Scientist: The target is a T9SS type A sorting domain-containing protein from Maribacter dokdonensis.

Target sequence: MVVYPNPAVDDTSVSFDLPTTVGAIQIFDVTGRLVQTIKGGPIDDRGLPISVRDMPEGVYFVKTTDTAGVEFQQKMLIQRQ

Starting minibinder: SYEMFKGLFFTEKEFKLMLKQLEKAYLAEVKGNEKISKKIKKKLDKFATKIKNGEATGESFMKLAEELIELANQQ

Folding the sequences together gives this model.
């Protein structure tokens, strides 16, 4: 699972090198609080767009699970100048 | 939680941002409790020194976050 761009400003995407079907994509802050949930589905290397425009600068964690129960997690940095 | 930080690497810049995120979240939560706010600020300042000295790790940040959660629950 790839989160790009990372750092993000207003938008990013979640992609997979191989076509992967996932459940809800959850974004957590450093306190462990859920700050966004995105509907999952089939995702490939073209990616699923995610808006982070309403999220403050910082480090976040993007989590999802595929239909086989495999968990994916990625660090995401939001940085605005 | 512990699992989010396990096996991850963070830059000094990322640790500074993460520390600001904790400060904003927990000082706002304990607003009006000066005793607990002072304890939280002290722990944040100690960790800022770890970042500056290159001693910060994902594990040490997670322990800080757990300590701040526990302090916030005492109000």
């Amino acid at each position: 699972m790839v989160v790009y761009p990372n750092p993000a400003v207003d938008d990013t995407s979640v992609s997979f090198d191989l076509p992967t079907t996932v459940g809800a994509i959850q974004i957590f802050d450093v306190t462990g609080r859920l700050v966004q949930t995105i509907k999952g589905g089939p995702i490939d290397d073209r990616g699923l767009p995610i808006s982070v425009r309403d999220m403050p600068e910082g480090v976040y964690f993007v989590k999802t699970t595929d239909t086989a129960g495999v968990e994916f997690q990625q660090k995401m940095l939001i940085q605005r100048q | 939680s512990y699992e989010m930080f396990k096996g991850l690497f963070f830059t000094e810049k990322e640790f500074k941002l993460m520390l600001k995120q904790l400060e904003k979240a927990y000082l706002a939560e304990v607003k009006g409790n000066e005793k607990i706010s002072k304890k939280i600020k002290k722990k944040l300042d100690k960790f800022a020194t770890k970042i500056k000295n290159g001693e910060a790790t994902g594990e040490s940040f997670m322990k800080l976050a757990e300590e701040l959660i526990e302090l916030a629950n005492q109000q």

Colleague: All structures and outcomes here come from a prediction model, so real binding may differ.

Scientist: Binder Gln21, in helix 2, touches target Val30, Gly58 and Val59, hydrogen-bonding to Val59's backbone. What is the predicted binding consequence of Q21I?

Colleague: Decline. The model cannot place this design reliably. Isoleucine has no polar group to replace that hydrogen bond, which probably matters.

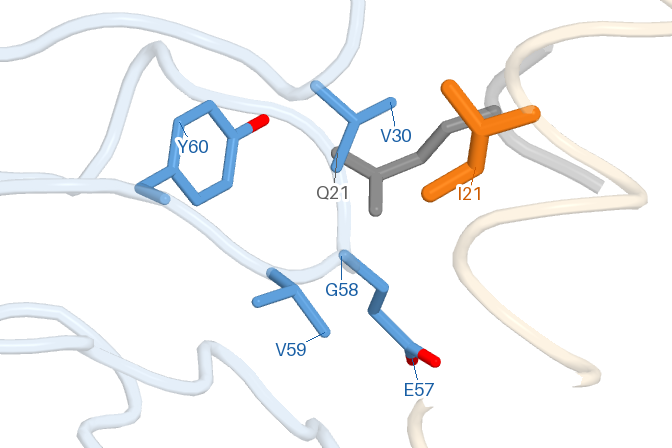
Q21I near target Val30, Gly58 and Val59, with the old side chain gray, the new one orange and target residues blue. Throughout, dashed lines are the polar contacts of just the one model drawn; the discussion ignores those that don't recur across predictions.

Scientist: The binder's loop residue Phe10 rests against target Phe61 and Lys75. Will the target be bound less tightly after F10E?

Colleague: Yes, far less tightly, the model predicts, and no dependable pose emerges. Glutamate probably fails by putting a charge where a ring covers greasy surface.

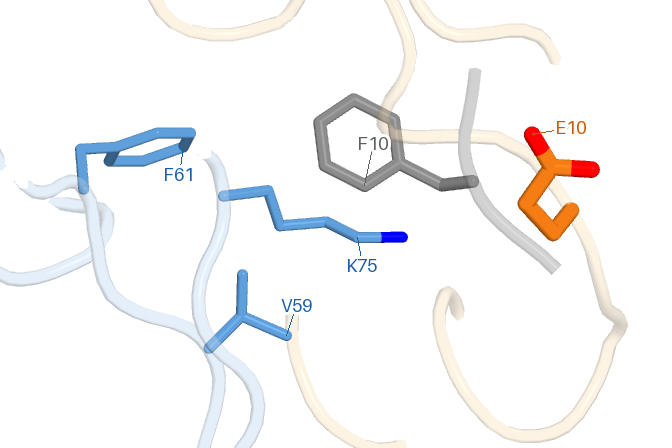
F10E near target Val59, Phe61 and Lys75.

Scientist: In helix 2, binder Lys13 hydrogen-bonds to target Gln79, while Glu14 touches target Val59 and forms a salt bridge with Lys75. Would you expect K13N, E14Y and Q21V, which also replaces the backbone-bonding glutamine, to help engagement?

Colleague: No, they should hinder it greatly, and the pose is uncertain. Three polar links are disturbed together, so no single mutation can be blamed.

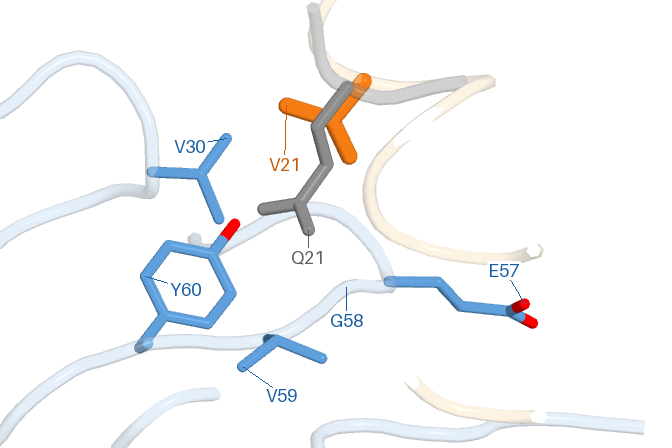
Q21V overlaid on the earlier pose, near target Val30, Gly58 and Val59.

Scientist: Binder Leu8, in the loop, touches only target Phe61, and Ala28 in helix 2 has no stable contact. Is this binder improved by L8F with A28E?

Colleague: It appears so in the prediction, and this becomes the incumbent. Phe8 spans target Phe61, Gln73, Gln74 and Lys75, while Glu28 stays off the interface. Wider coverage of the strands is a plausible reason, though neither mutation is tested alone.

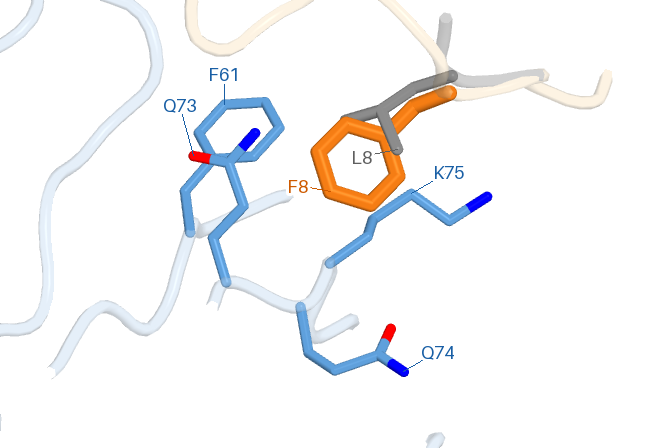
L8F near target Phe61, Gln73, Gln74 and Lys75.

Scientist: Binder Met4, in helix 1, meets target Phe28 and Phe61; Phe47, in helix 3, has no lasting contact. What binding consequence is predicted for M4F with F47M?

Colleague: Essentially none, so the incumbent stays. Phe4 keeps target Phe61 and trades Phe28 for Lys63, while the binder's own Phe61 loses target Val30. Position 4 seems to tolerate another large hydrophobic residue.

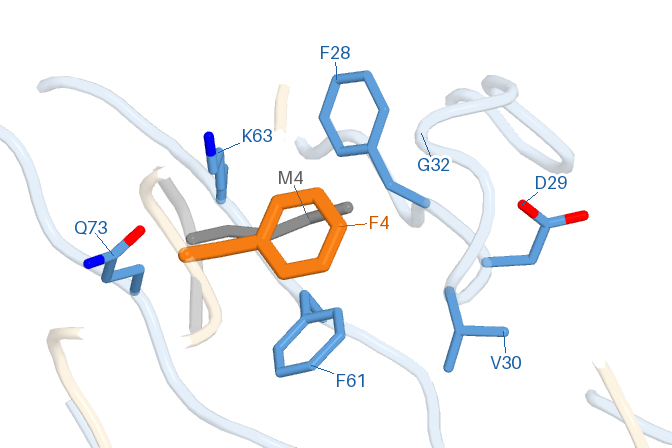
M4F near target Phe28, Phe61 and Lys63.

Scientist: Next, F8M, E14D and A25L change the ring across the strands, the salt bridge, and a helix 2 alanine grazing target Thr31. Is the target bound less tightly?

Colleague: Yes, much less tightly by prediction. Met8 loses target Gln74, and Asp14 keeps the salt bridge but loses Val59. Leu25 only skims the target, and binder Leu17 picks up Leu77. Thinner strand coverage may be responsible.

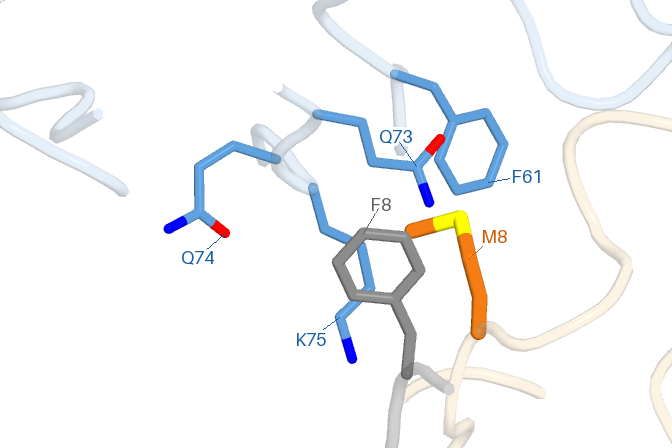
F8M near target Phe61, Gln73, Gln74 and Lys75.

Scientist: Binder Phe5, in helix 1, bridges target Val30 and Phe61. Should F5L help, together with Q21M at the backbone-bonding position?

Colleague: No, the pair should hinder engagement. Leu5 loses Val30. Met21 touches more, including target Val59 and Tyr60, but cannot keep the hydrogen bond. Either loss could outweigh the added packing.

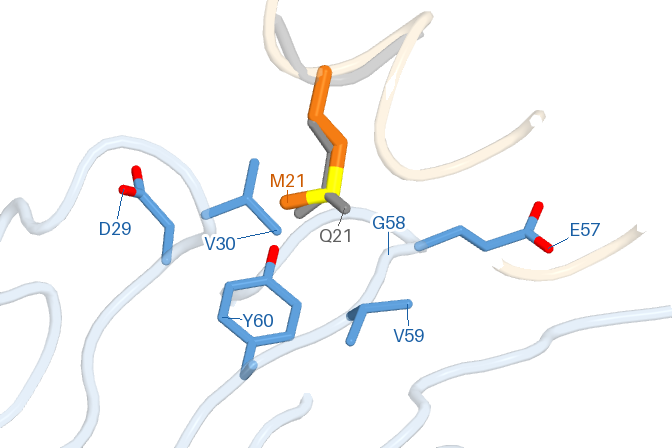
Q21M near target Val30, Gly58, Val59 and Tyr60.

Scientist: The binder's Phe61, in helix 4, contacts target Val30. Is the design improved by F61V plus E14D and Q21E, at the salt bridge and backbone bond?

Colleague: It appears not; predicted binding worsens sharply, with no trustworthy pose. Glutamate lacks glutamine's hydrogen-bond donor, and the other two side chains shrink, so any could contribute.

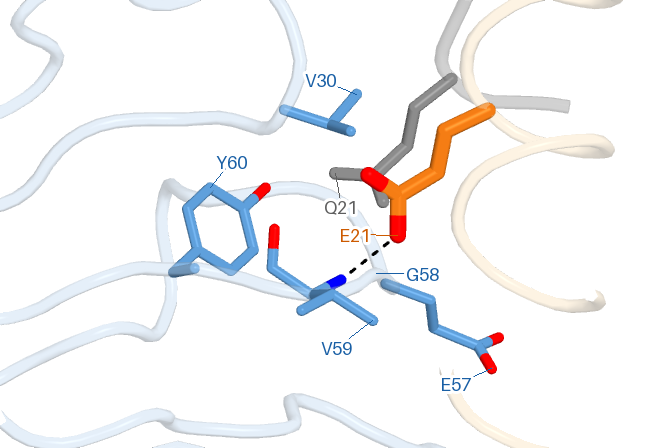
Q21E near target Val30, Gly58 and Val59.

Scientist: In helix 1, binder Tyr2 brushes target Gly32 and Gly7 has no regular contact. Loop residue Phe9 hydrogen-bonds through its backbone to target Lys75. A verdict on the predicted effect of Y2N, G7Q and F9E?

Colleague: Improvement. All three enter the incumbent. Asn2 is off the interface, Gln7 just reaches target Gln73, and Glu9 keeps the backbone bond. The contacts hardly explain the gain, though replacing glycine may steady the helix.

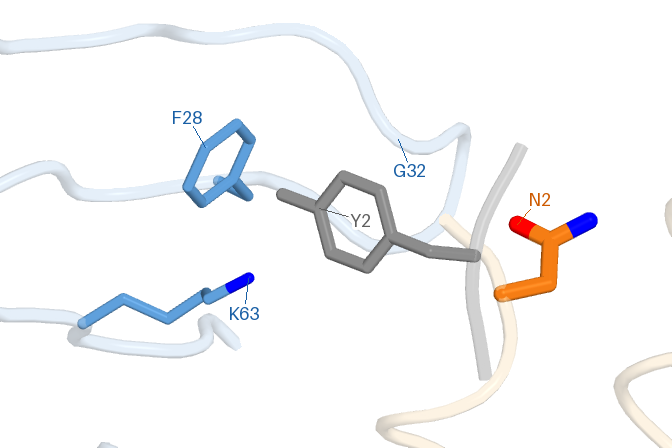
Y2N near target Phe28, Gly32 and Lys63.

Scientist: Binder Ala25 only grazes target Thr31. Will binding be weaker after A25P?

Colleague: Yes, it is predicted to weaken. Pro25 still grazes Thr31, and binder Leu17 gains target Gly58. Contacts don't account for the decline; proline probably strains helix 2.

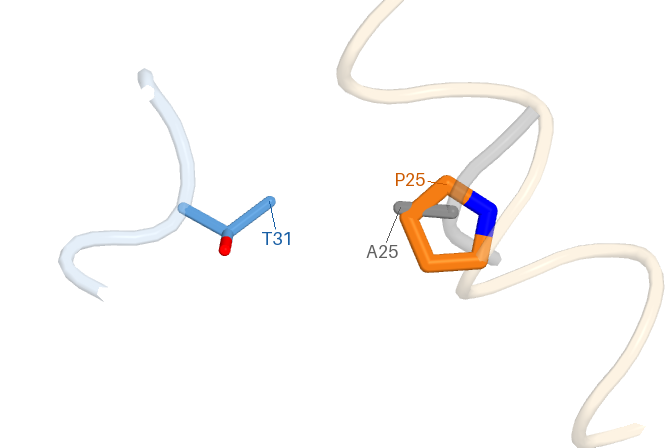
A25P near target Thr31.

Scientist: Binder Met4 now touches target Phe28, Phe61 and Lys63, Phe8 covers the strands, and Lys52 in helix 3 has no steady partner. Would you expect M4I, F8E and K52E to help?

Colleague: No, they should hinder engagement severely. Ile4 touches target Phe61 and Gln73, and Glu8 retains only Lys75. Losing the ring's broad footprint is a likely contributor.

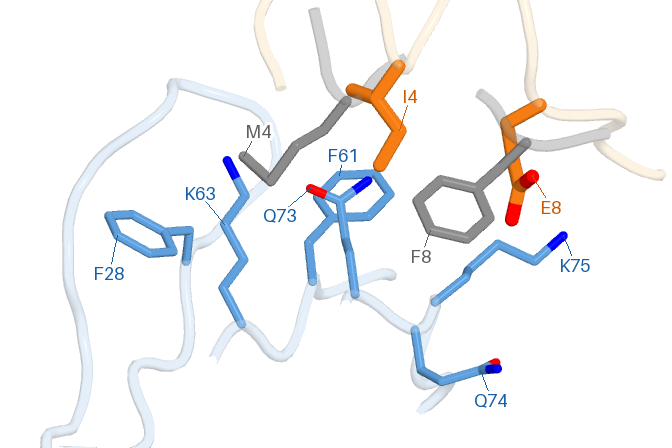
M4I and F8E near target Phe28, Phe61, Gln73 and Lys75.

Scientist: Binder Leu22, in helix 2, leans on target Val30. Is the binder improved by L22F?

Colleague: It appears so computationally, making this the incumbent. Phe22 covers both Val30 and Thr31, while binder Tyr26 and Phe61 give up those contacts. Binder Met4 also gains target Gln73, and Gln7 hydrogen-bonds to it. One ring probably fits this target loop better than several separate side chains.

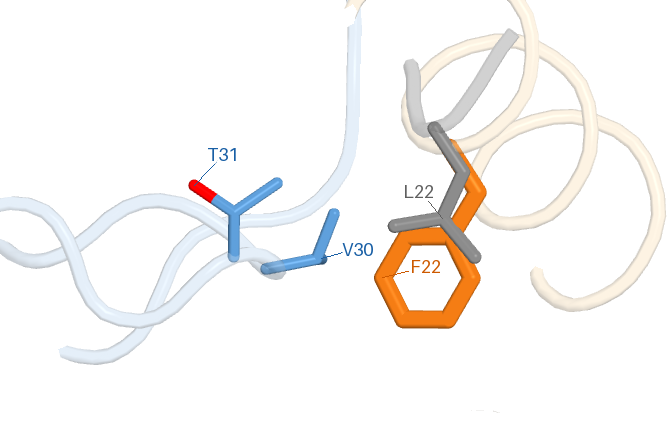
L22F near target Val30 and Thr31.

Scientist: Binder Met4 and Phe5 share target Phe61, with Met4 also reaching Lys63 and Gln73, and Phe5 reaching Val30. What is the predicted consequence of M4A with F5R?

Colleague: A steep decline. Neither replacement holds a contact, although binder Tyr26 regains target Thr31. Alanine is probably too small and arginine too polar for this patch.

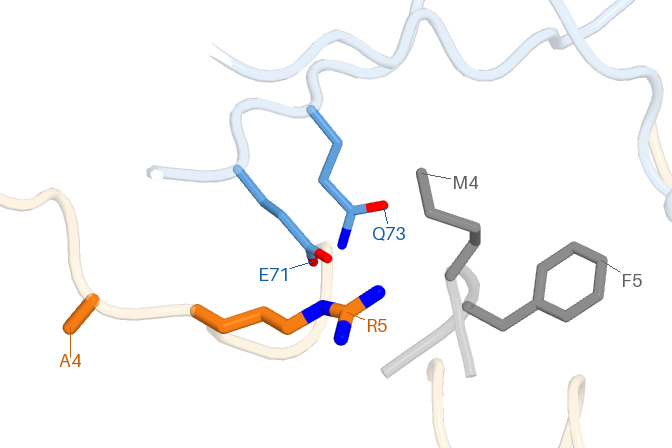
F5R and M4A, with the old binder overlaid on the new pose, near target Glu71 and Gln73.

Scientist: E14R and F22N replace the partner of target Lys75 and the ring over Val30 and Thr31. Is the target held less tightly?

Colleague: Yes, far less tightly in the model, which settles on no clear pose. Arginine would put like charges together, and asparagine offers little hydrophobic cover. Both may hurt.

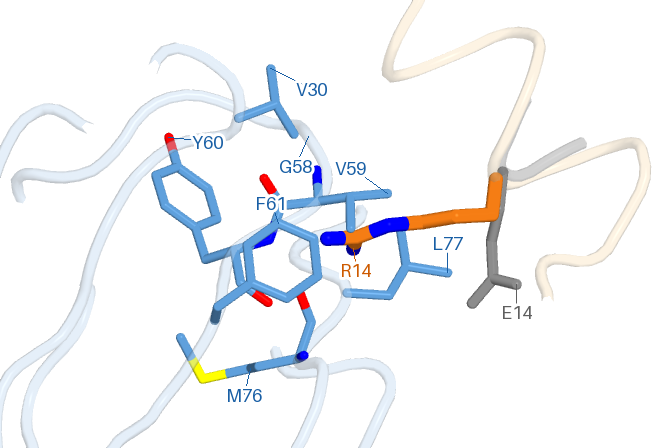
E14R overlaid on the earlier pose, near target Val59, Phe61 and Leu77.

Scientist: Binder Gln7 hydrogen-bonds to target Gln73, and Gln21 to the Val59 backbone. Would you expect Q7A with Q21K to help?

Colleague: No, predicted engagement seems about unchanged, so the incumbent stands. Both bonds go, but Lys21 keeps target Val30 and forms a salt bridge with Asp29, while binder Glu14 gains Leu77. The new charge pair may compensate.

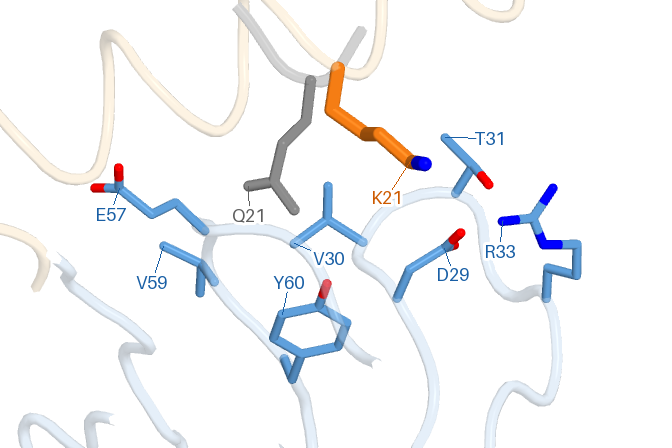
Q21K near target Asp29, Val30 and Val59.

Scientist: Is the binder improved by Q21M with F22W, changing that same glutamine and the ring on target Val30 and Thr31?

Colleague: It appears not; modelled binding worsens greatly. Trp22 keeps both contacts and adds a hydrogen bond to Val30's backbone, while Met21 loses the Val59 bond. That loss or tryptophan's bulk could be responsible.

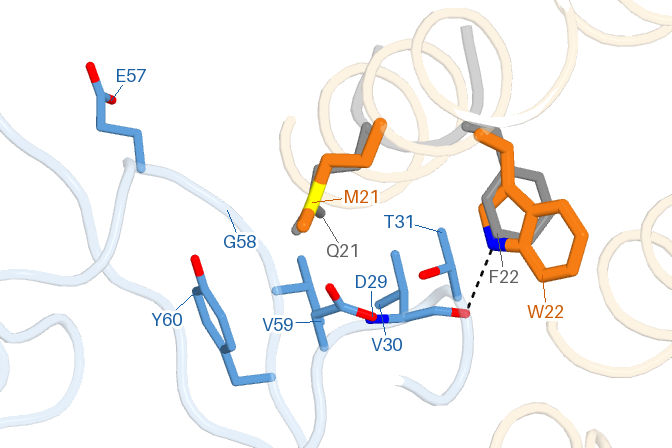
Q21M and F22W near target Val30, Thr31, Gly58 and Val59.

Scientist: M4S, E14T and A25V alter the binder's methionine on target Phe61, the salt bridge and the alanine beside Thr31. What is the predicted verdict?

Colleague: A large decline. Ser4 keeps Phe61 and hydrogen-bonds to target Gln73, and Val25 contacts Thr31, but Thr14 only skims Val59 and Leu77. The gains probably cannot repay the lost salt bridge and methionine bulk.

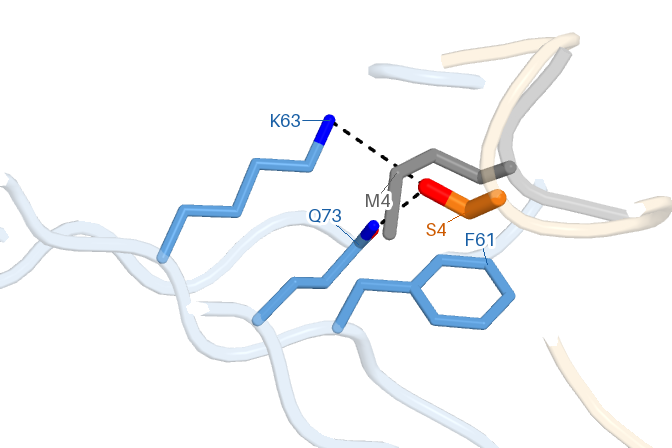
M4S near target Phe61, Lys63 and Gln73.

Scientist: Q7S, F10L and Q21I replace both hydrogen-bonding glutamines and the ring against target Phe61 and Lys75. Will binding be looser?

Colleague: Yes, it is expected to be much looser, and the placement is unreliable. Q21I already hurts alone in the starting design, so this says little about the other two.

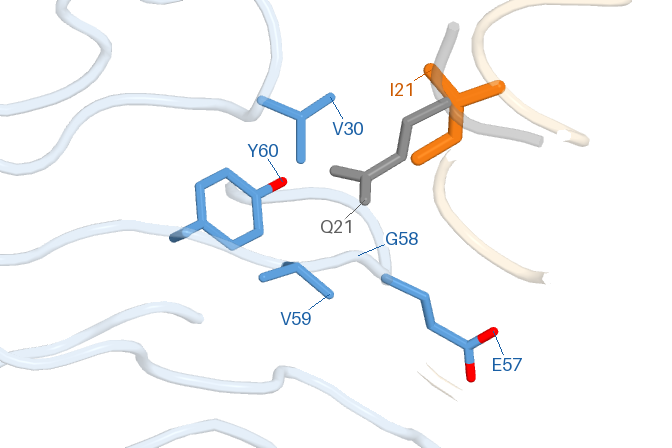
Q21I near target Val30, Gly58 and Val59.

Scientist: Binder Phe5 and Phe8 both contact target Phe61, and Leu17 in helix 2 lightly touches Val59 and Leu77. Should F5I, F8Y and L17P help?

Colleague: No, they should hinder engagement badly, and no convincing pose appears. Proline may disrupt the helix, so tyrosine at position 8 cannot be judged separately.

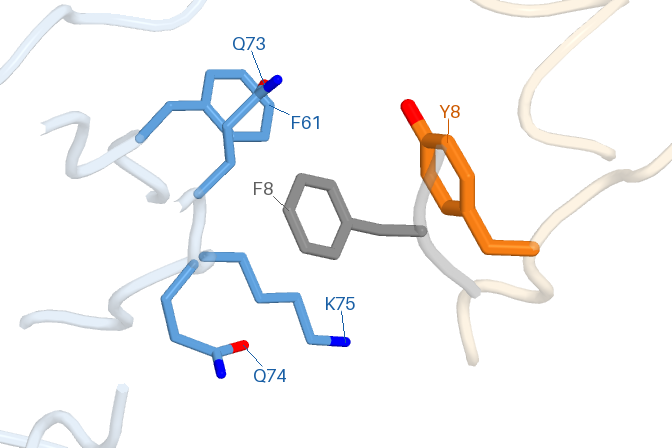
F8Y overlaid on the earlier pose, near target Phe61, Gln73, Gln74 and Lys75.

Scientist: Which design is best overall?

Colleague: The incumbent carrying Y2N, G7Q, L8F, F9E, L22F and A28E. It is predicted to bind far better than the start, with a confidently modelled interface.

Final sequence: SNEMFKQFEFTEKEFKLMLKQFEKAYLEEVKGNEKISKKIKKKLDKFATKIKNGEATGESFMKLAEELIELANQQ

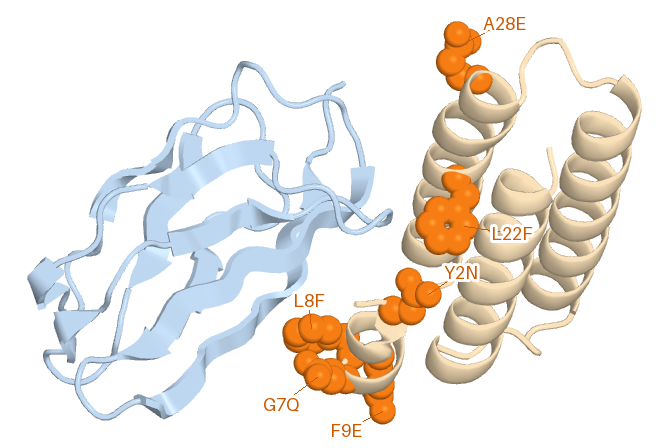
The final complex, with the target pale blue, the binder pale orange and side chains differing from the start as orange spheres.

Scientist: What does this target want from a binder?

Colleague: The predictions favor hydrophobic cover for target Phe61 and the Val30–Thr31 loop. That means methionine or phenylalanine at binder position 4, phenylalanine at 5, 8, 10 and 22, and Met18 against target Val30 and Val59.

Around that cover, they favor polar links: binder Glu14 to target Lys75, Lys13 to Gln79, and Gln21 to the Val59 backbone, with Lys21 to Asp29 a possible alternative. Position 9 bonds through its backbone and accepts glutamate, while Gln7's bond to target Gln73 may be dispensable.

They disfavor charged or small residues in the hydrophobic cluster, purely hydrophobic residues at 21, replacing Glu14, and proline in helix 2. Many of these mutations appear only in combinations, so the evidence is clearest for Phe10, Phe22, and avoiding Ile21 and Pro25.